Redesigning a three-helix minibinder against mitochondrial ribosome-recycling factor

The target is the mitochondrial ribosome-recycling factor, a protein that helps free ribosomes for reuse after translation. The site studied here poses a mixed chemical problem. Much of it is nonpolar, with Tyr3, Val6, Ile7, Met10, Leu13, Leu19, Phe23 and Leu24 on helices, and Met79 and Pro95 on loops. Set among these are polar groups, including Asn11, Ser16, Lys17 and Ser20. A binder has to cover the greasy surface without leaving the polar groups poorly matched.

The starting design was an 89-residue minibinder whose three helices all touched this site. Substitutions were tried in turn, each time on the best design so far. Both the structures and the rankings are computer predictions, taken from a model's own judgement of the interface; nothing was measured, and whether any of these designs really binds is unknown.

Target sequence: MSYSRVILKMNVLLNSKTLSLIFLLGSLDSITVVTADGKLALNQISQISMKSPQLILVNMASFPECTAAAIKAIRESGMNLNPEVEGTLIRVPIPK
Starting design: SRKRRIRERNKRTFRRLVRPQERKINRVVREARRLAREEARRSGDKKKMRESLRAVDRKEREERRYIRKLKKELKNDDFSPLSAVKAAQ

The predicted pose of the binder on its target:
Amino acid sequence: MSYSRVILKMNVLLNSKTLSLIFLLGSLDSITVVTADGKLALNQISQISMKSPQLILVNMASFPECTAAAIKAIRESGMNLNPEVEGTLIRVPIPK
Amino acid sequence: SRKRRIRERNKRTFRRLVRPQERKINRVVREARRLAREEARRSGDKKKMRESLRAVDRKEREERRYIRKLKKELKNDDFSPLSAVKAAQ
């Protein structure tokens, strides 16, 4: 393996800079949402994606009736997040 | 209280991410050094070996700096997934 490939492999394998973001996204996935059909994980009723380092999108289009319950669950999760709703899209800003 | 239990659960979960990352840094750095020395043996180019080892050392220091920030934040009474993100910045 050439010397340049050694450094490239290190950069791919080591991701300590992003570990906290992975933790935040995983924490959102597992939020319990109380719905009419019972308790579901947020990732079972939404599509969660990182639009930018400062913005997470929680798309409720598949389960629009659960949007209010999802917002409540995110606010009450203890993560100090301030979700904003736009129809069935929940915007979760990450301050600075 | 309920809030304290959530915080301590979040800390435990995050420690389970941080500890394997530390071990991964150790393994990846050790293998990178081994590969750089092996290539020098094959090619005879000791100058490129030294350059690669210095680059490996720089990357290791950078990675361990982030780990230190995260470990410091785990001691914070206000720890949350968001505070962990802010601490890594």

The first variant carried p.Glu63Ser + p.Tyr66Glu, and it ranked far lower than the starting design. Both positions lie on helix 2. Glu63 had touched the target's Leu14 and hydrogen-bonded to Ser16, through both its side chain and its backbone, while Tyr66 lay against the target's Ser16 and Lys17. The model offered no dependable pose for the variant. Loss of the acid at 63 may have hurt, but the two substitutions cannot be separated. The starting design stayed the best so far.

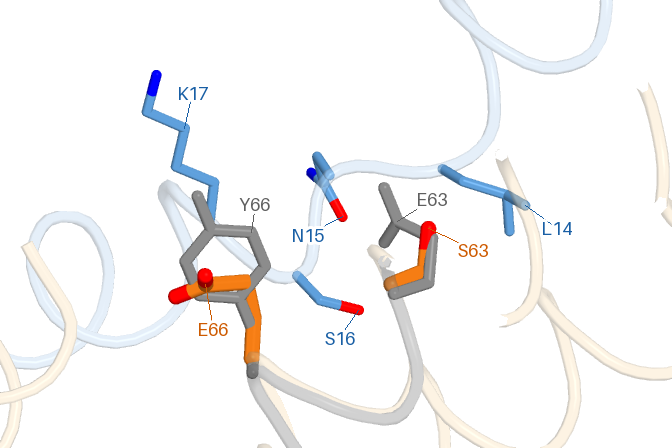
p.Glu63Ser + p.Tyr66Glu laid onto the earlier design's pose, with old side chains gray, new ones orange, and target residues Leu14, Asn15, Ser16 and Lys17 blue. Throughout, dashed lines are the polar contacts of just the one model drawn; the text goes by what most predictions agree on, which may be fewer bonds.

Next came p.Ile25Leu + p.Ala32Tyr on helix 1, a variant predicted to bind far worse. Ile25 had only grazed the target's Leu14 and Ser16, and Ala32 had rested on Met10. No reliable pose emerged for the pair. Tyrosine is much larger than alanine, so crowding near Met10 is a plausible cause, though not a proven one. The starting design was kept.

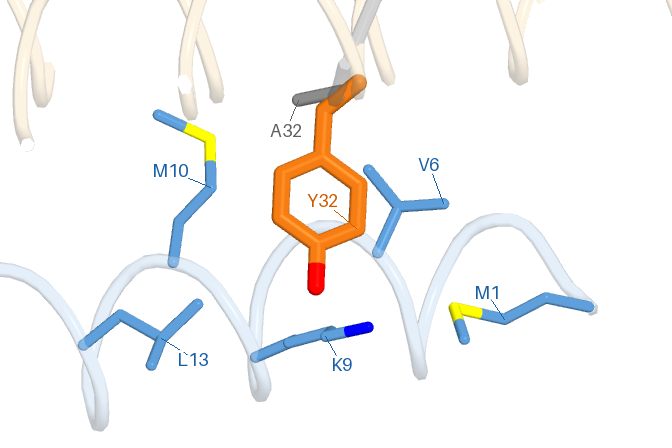
p.Ala32Tyr laid onto the earlier design's pose, near target residues Met1, Val6, Lys9, Met10 and Leu13.

A single substitution followed, p.Lys24Leu on helix 1, and it underperformed the starting design in silico by a wide margin. The Lys24 side chain had hydrogen-bonded to the backbone of the target's Leu13 and lain against Leu13 and Leu14. The variant's pose was too uncertain to read. Leucine cannot make that hydrogen bond, which may have mattered in this background. The best design so far did not change.

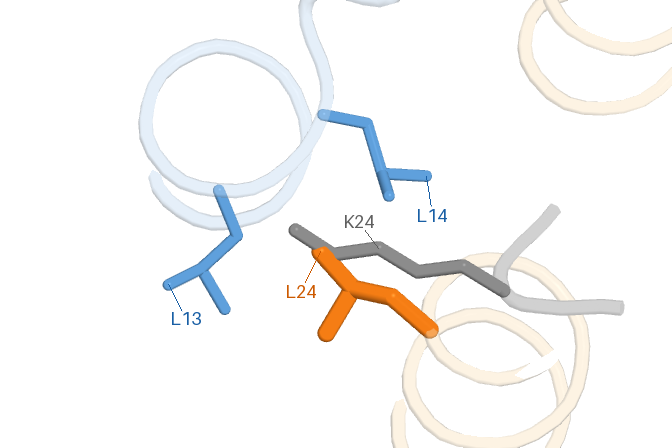
p.Lys24Leu beside target residues Leu13 and Leu14.

The variant p.Leu17Asn + p.Lys48Trp was expected to reduce affinity greatly. Leu17, on helix 1, had sat against the target's Leu19 and Phe23, whereas Lys48, at the start of helix 2, had made only marginal contact with Tyr3. Again there was no trustworthy pose. Asparagine probably put a polar group where a nonpolar one belonged, but the tryptophan's share is unknown. The starting design remained in place.

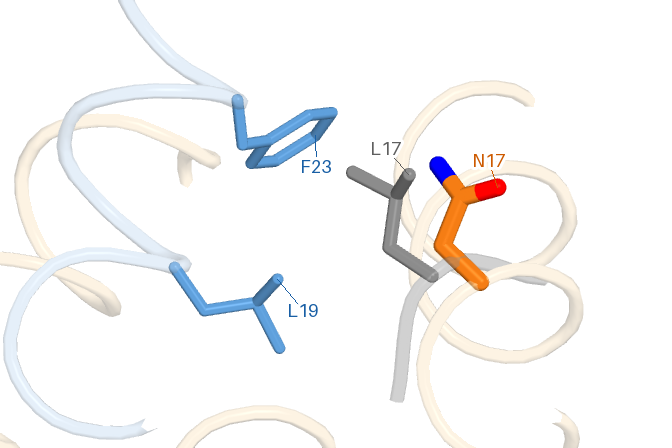
p.Leu17Asn laid onto the earlier design's pose, facing target residues Leu19 and Phe23.

With p.Ile6Val + p.Arg42Gln, both on helix 1, the ranking was essentially unchanged. Ile6 had no steady contact with the target, and neither did Val6 of the binder. Arg42 had just brushed the target's Met1, and Gln42 lost even that. With so little contact at stake, a neutral result is unsurprising. The variant was not carried forward.

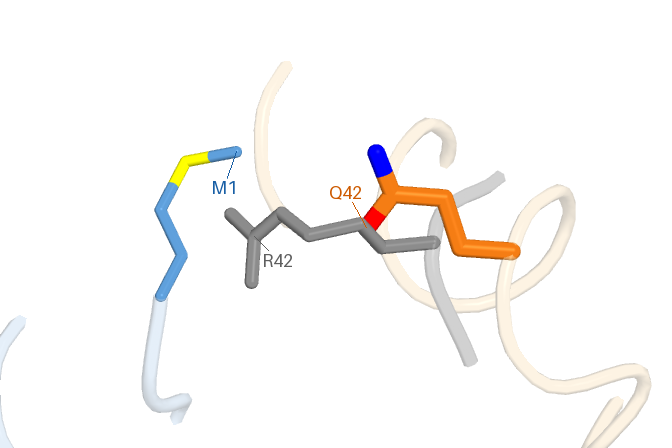
p.Arg42Gln near target residue Met1.

The substitution p.Leu70Tyr, on helix 2, ranked far higher than the starting design. Leu70 had touched only the target's Leu19. Tyr70 kept that contact, added Ser16 and Ser20, and hydrogen-bonded through its side chain to the backbone of Ser16, Lys17 and Ser20. Elsewhere, the binder's Lys59 gained a hydrogen bond to the backbone of Leu14 and Ala84 reached Phe23, while Ile67 lost Ser16. Tyrosine likely suited this spot because it pairs a nonpolar ring with a polar hydroxyl. This variant became the best design so far.

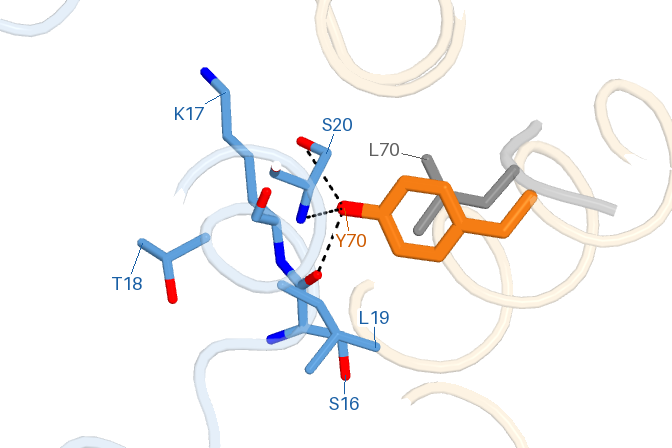
p.Leu70Tyr among target residues Ser16, Lys17, Thr18, Leu19 and Ser20.

On that background, p.Asn10Trp + p.Ser80Thr was predicted to bind better still. Asn10, on helix 1, had barely met the target's Phe23; Trp10 lay against Phe23, Gly78 and Met79. Position 80, in a loop, moved from slight contact with Phe23 to slight contact with Gly78 and Met79. The broad aromatic surface of tryptophan is the likelier contributor, although the pair was never split. Both substitutions were carried forward in the new best design.

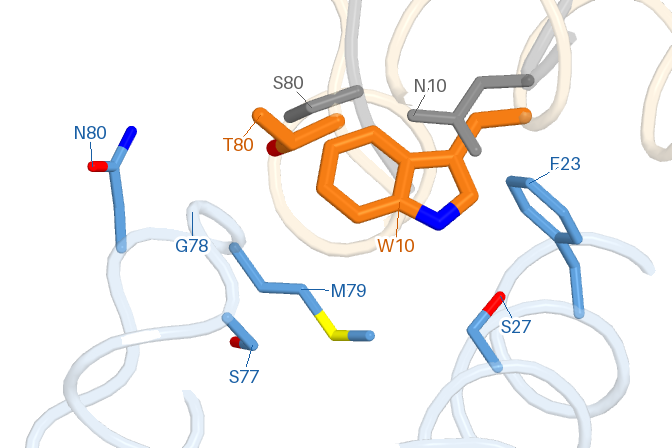
p.Asn10Trp + p.Ser80Thr near target residues Phe23, Ser27, Ser77, Gly78, Met79 and Asn80.

The variant p.Ala36Arg + p.Tyr70Phe ranked far below the best design so far. Arg36, on helix 1, gained the target's Tyr3, where Ala36 had only skimmed Val6. Phe70 still touched Leu19 and Ser20 and added Phe23, but it lost Ser16 and the hydrogen bonds to the backbone of Ser16 and Lys17. The binder's Phe14 also let go of Leu19 and Ser20. Phenylalanine lacks the hydroxyl, a reasonable partial explanation, but Arg36 may have contributed too. The best design so far stood.

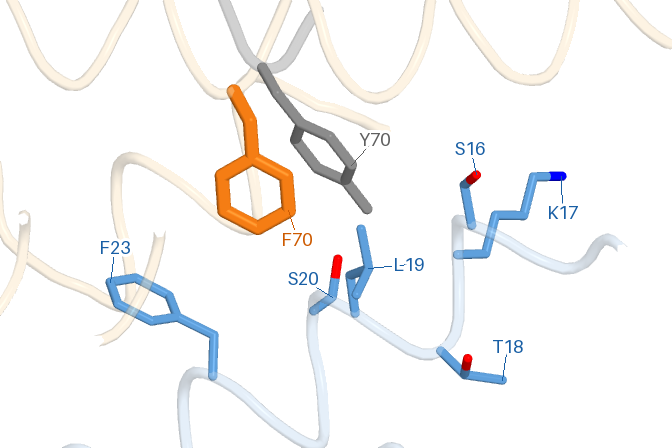
p.Tyr70Phe among target residues Ser16, Lys17, Thr18, Leu19, Ser20 and Phe23.

On helix 2, p.Lys59Pro was expected to reduce affinity sharply. Lys59 had touched the target's Met10 and Asn11 and hydrogen-bonded to Asn11; Pro59 kept only Met10. The whole pose shifted, and on helix 1 Phe14 lost the target's Leu19 and Ser20 while Leu17 lost Phe23. A few new contacts did not make up for this. Proline tends to disrupt helices, which probably explains much of the drop. The substitution was dropped.

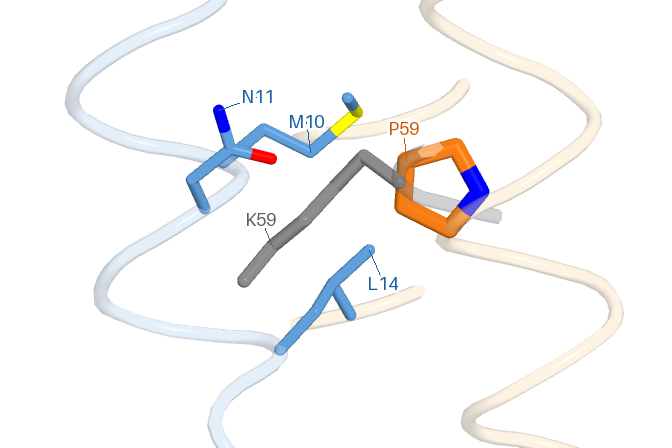
p.Lys59Pro near target residues Met10, Asn11 and Leu14.

The variant p.Tyr66Arg changed helix 2 at one position only, and it too was predicted to bind far worse. Tyr66 had lain against the target's Ser16 and Lys17, and the model gave no dependable pose for the arginine. Because nothing else changed, the loss belongs to this position. Like the glutamate tried earlier, arginine lacks the aromatic ring, which may be what this spot needs. The best design so far was retained.

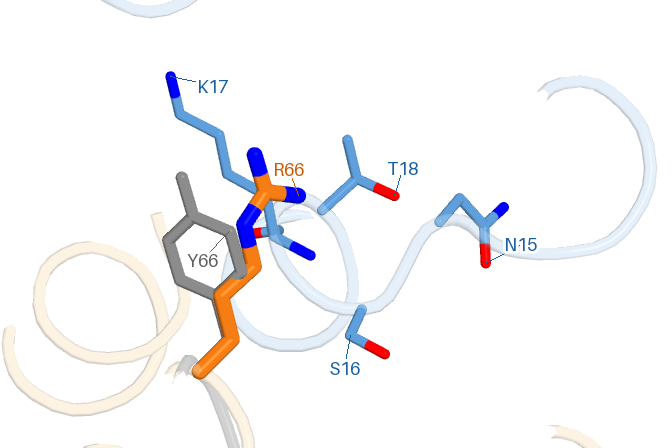
p.Tyr66Arg laid onto the earlier design's pose, near target residues Asn15, Ser16, Lys17 and Thr18.

The same stretch of helix 2 was changed by p.Glu63Pro + p.Tyr66Leu, which ranked far lower. Before, Glu63 had touched the target's Leu14 and Ser16 and hydrogen-bonded to Ser16, and Tyr66 had covered Ser16 and Lys17. No firm pose replaced them. Proline removed the acid and probably strained the helix, but leucine at 66 may also have cost something. Neither substitution was kept.

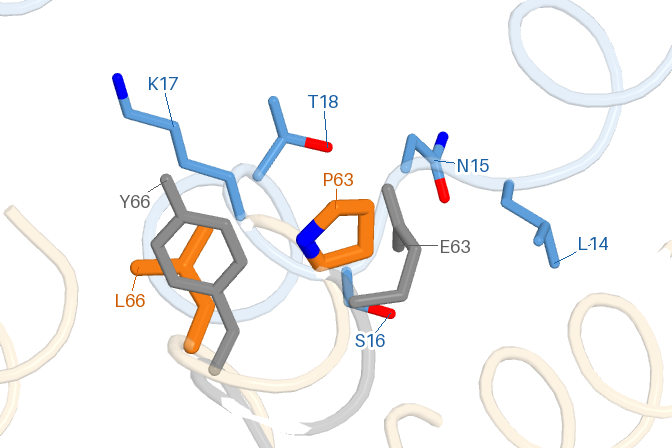
p.Glu63Pro + p.Tyr66Leu laid onto the earlier design's pose, near target residues Leu14, Asn15, Ser16, Lys17 and Thr18.

Another helix 2 pair, p.Ser52Gly + p.Tyr70Arg, underperformed in silico by a large margin. Ser52 had touched the target's Tyr3, and Tyr70 had held its hydrogen bonds to the backbone of Ser16 and Lys17 while covering Ser16, Leu19 and Ser20. The variant's pose could not be trusted. Arginine brought positive charge close to the target's Lys17, a possible penalty, yet the glycine cannot be excused. The best design so far was unchanged.

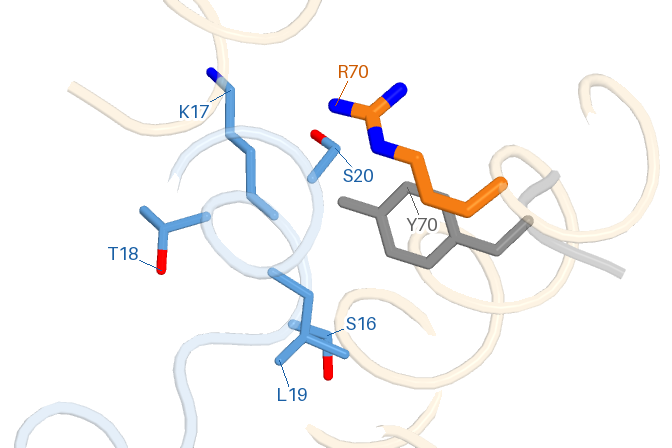
p.Tyr70Arg laid onto the earlier design's pose, near target residues Ser16, Lys17, Thr18, Leu19 and Ser20.

Changed alone, p.Ser52Asp also ranked far lower. The small Ser52 had rested against the target's Tyr3, and once more no reliable pose appeared. A negative charge may be costly beside this largely nonpolar patch, but without a pose the contacts cannot confirm it. Serine stayed at position 52.

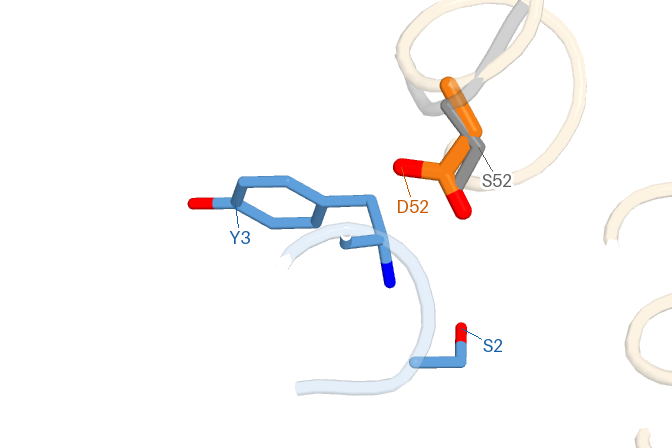
p.Ser52Asp laid onto the earlier design's pose, near target residues Ser2 and Tyr3.

On helix 3, p.Val85Ala left the predicted ranking about level. Val85 had touched the target's Ser20, Leu21 and Leu24, while Ala85 reached only Ser20, and the binder's Leu82 lost Pro95. Alanine is smaller, so fewer contacts make sense; why their loss carried no visible cost is not explained by the pose. The best design so far kept its valine.

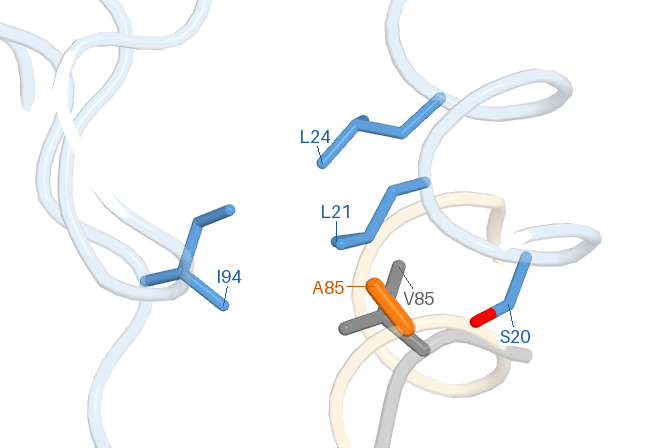
p.Val85Ala near target residues Ser20, Leu21, Leu24 and Ile94.

The helix 1 pair p.Lys24Leu + p.Ala36Leu outperformed the best design so far in silico. Leu24 of the binder gave up the hydrogen bond to the backbone of the target's Leu13 and touched only Leu14. Leu36 reached Tyr3 and Val6, and nearby Glu39, Ala40 and Ser43 all gained contact with Tyr3, the last two by hydrogen bonds. Some contacts with Ile7, Met10 and Asn11 were lost. The larger nonpolar side chain at 36 may account for the gain, since p.Lys24Leu alone had ranked far lower, though on an earlier background. This variant became the best design so far.

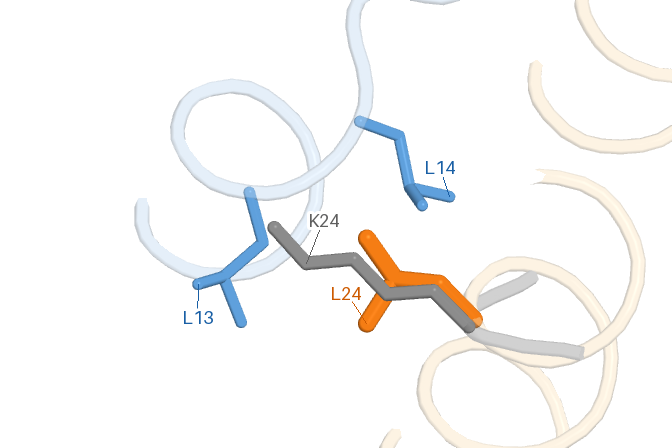
p.Lys24Leu, as part of the pair, near target residues Leu13 and Leu14.

The variant p.Ala32Asn + p.Pro81Met was predicted to bind far worse. Asn32, on helix 1, met the target's Val6 and Met10 more firmly than Ala32 had. Met81, on helix 3, kept Phe23 and Leu24 but lost Ser27 and Met79, and the binder's Trp10 lost Gly78. Asparagine set a polar group against nonpolar neighbors, a possible cost, but the substitutions were not tested apart. Neither was adopted.

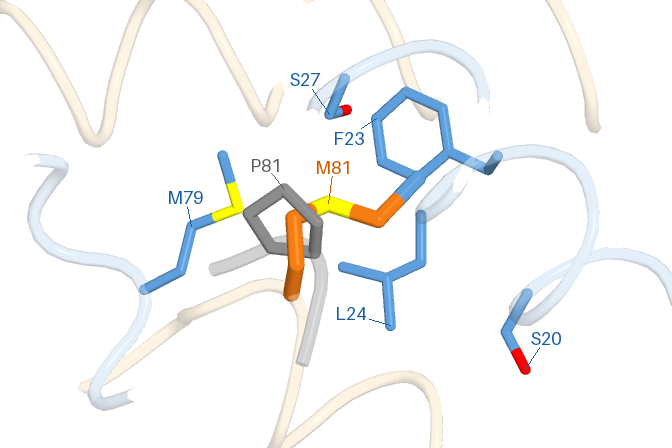
p.Pro81Met near target residues Ser20, Phe23, Leu24, Ser27 and Met79.

With p.Leu35Tyr + p.Glu63Arg, the ranking again fell far below the best design so far. Tyr35, on helix 1, still touched the target's Val6. Arg63, on helix 2, hydrogen-bonded to the backbone of Leu14 and Asn15 but lost Ser16, and the binder's Trp10 and Thr13 both lost Phe23. Swapping an acid for a base probably undid the match to Ser16, though Tyr35 may have played a part. The variant was set aside.

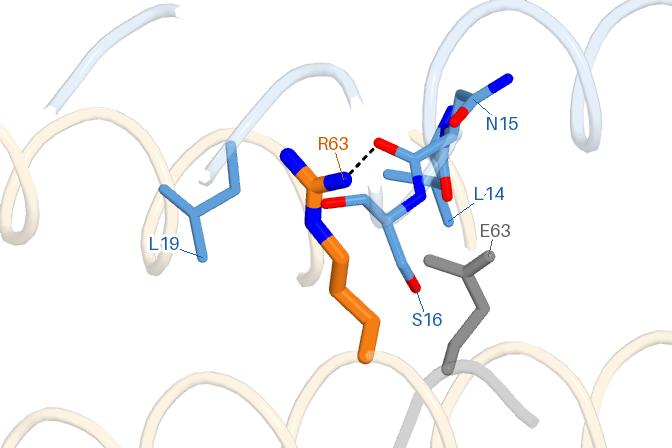
p.Glu63Arg near target residues Leu14, Asn15, Ser16 and Leu19.

That was the last variant. The best design overall was the one that gained p.Lys24Leu + p.Ala36Leu, which also carried p.Leu70Tyr, p.Asn10Trp and p.Ser80Thr. It ranked far higher than the starting design.

Final design: SRKRRIRERWKRTFRRLVRPQERLINRVVREARRLLREEARRSGDKKKMRESLRAVDRKEREERRYIRKYKKELKNDDFTPLSAVKAAQ

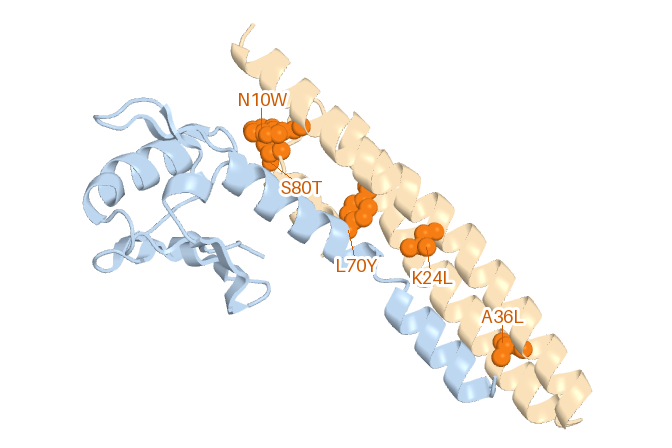
The whole final complex, with the target pale blue, the binder pale orange, and the side chains that differ from the starting design shown as orange spheres.

What, then, did this target want from a binder, as far as the predictions go? They favored a polar, aromatic strip on helix 2 facing the target's Ser16 to Ser20. Tyrosine at 70 was the clearest gain, and tyrosine at 66 the clearest thing to keep, since arginine there failed on its own. Glutamate at 63 looked valuable as well: serine, proline and arginine all accompanied large losses, though always with a second substitution.

Around the target's Phe23 and Met79, the predictions favored broad nonpolar cover, with Trp10 probably helping and Leu17 and Pro81 best left alone. Near Tyr3 and Val6, leucine at 36 appeared useful, while position 52 did not tolerate aspartate. Small alanine at 32 is the cautious choice, as both larger replacements came in losing pairs. Position 24 depended on its setting: leucine failed alone but was accepted alongside Leu36 in a later background. Position 85 tolerated trimming to alanine.

The things to avoid were proline at 59 within helix 2, and charge or lost aromaticity at 66. Where substitutions were paired, these lessons remain provisional, and testing each one singly would be the natural way to firm them up.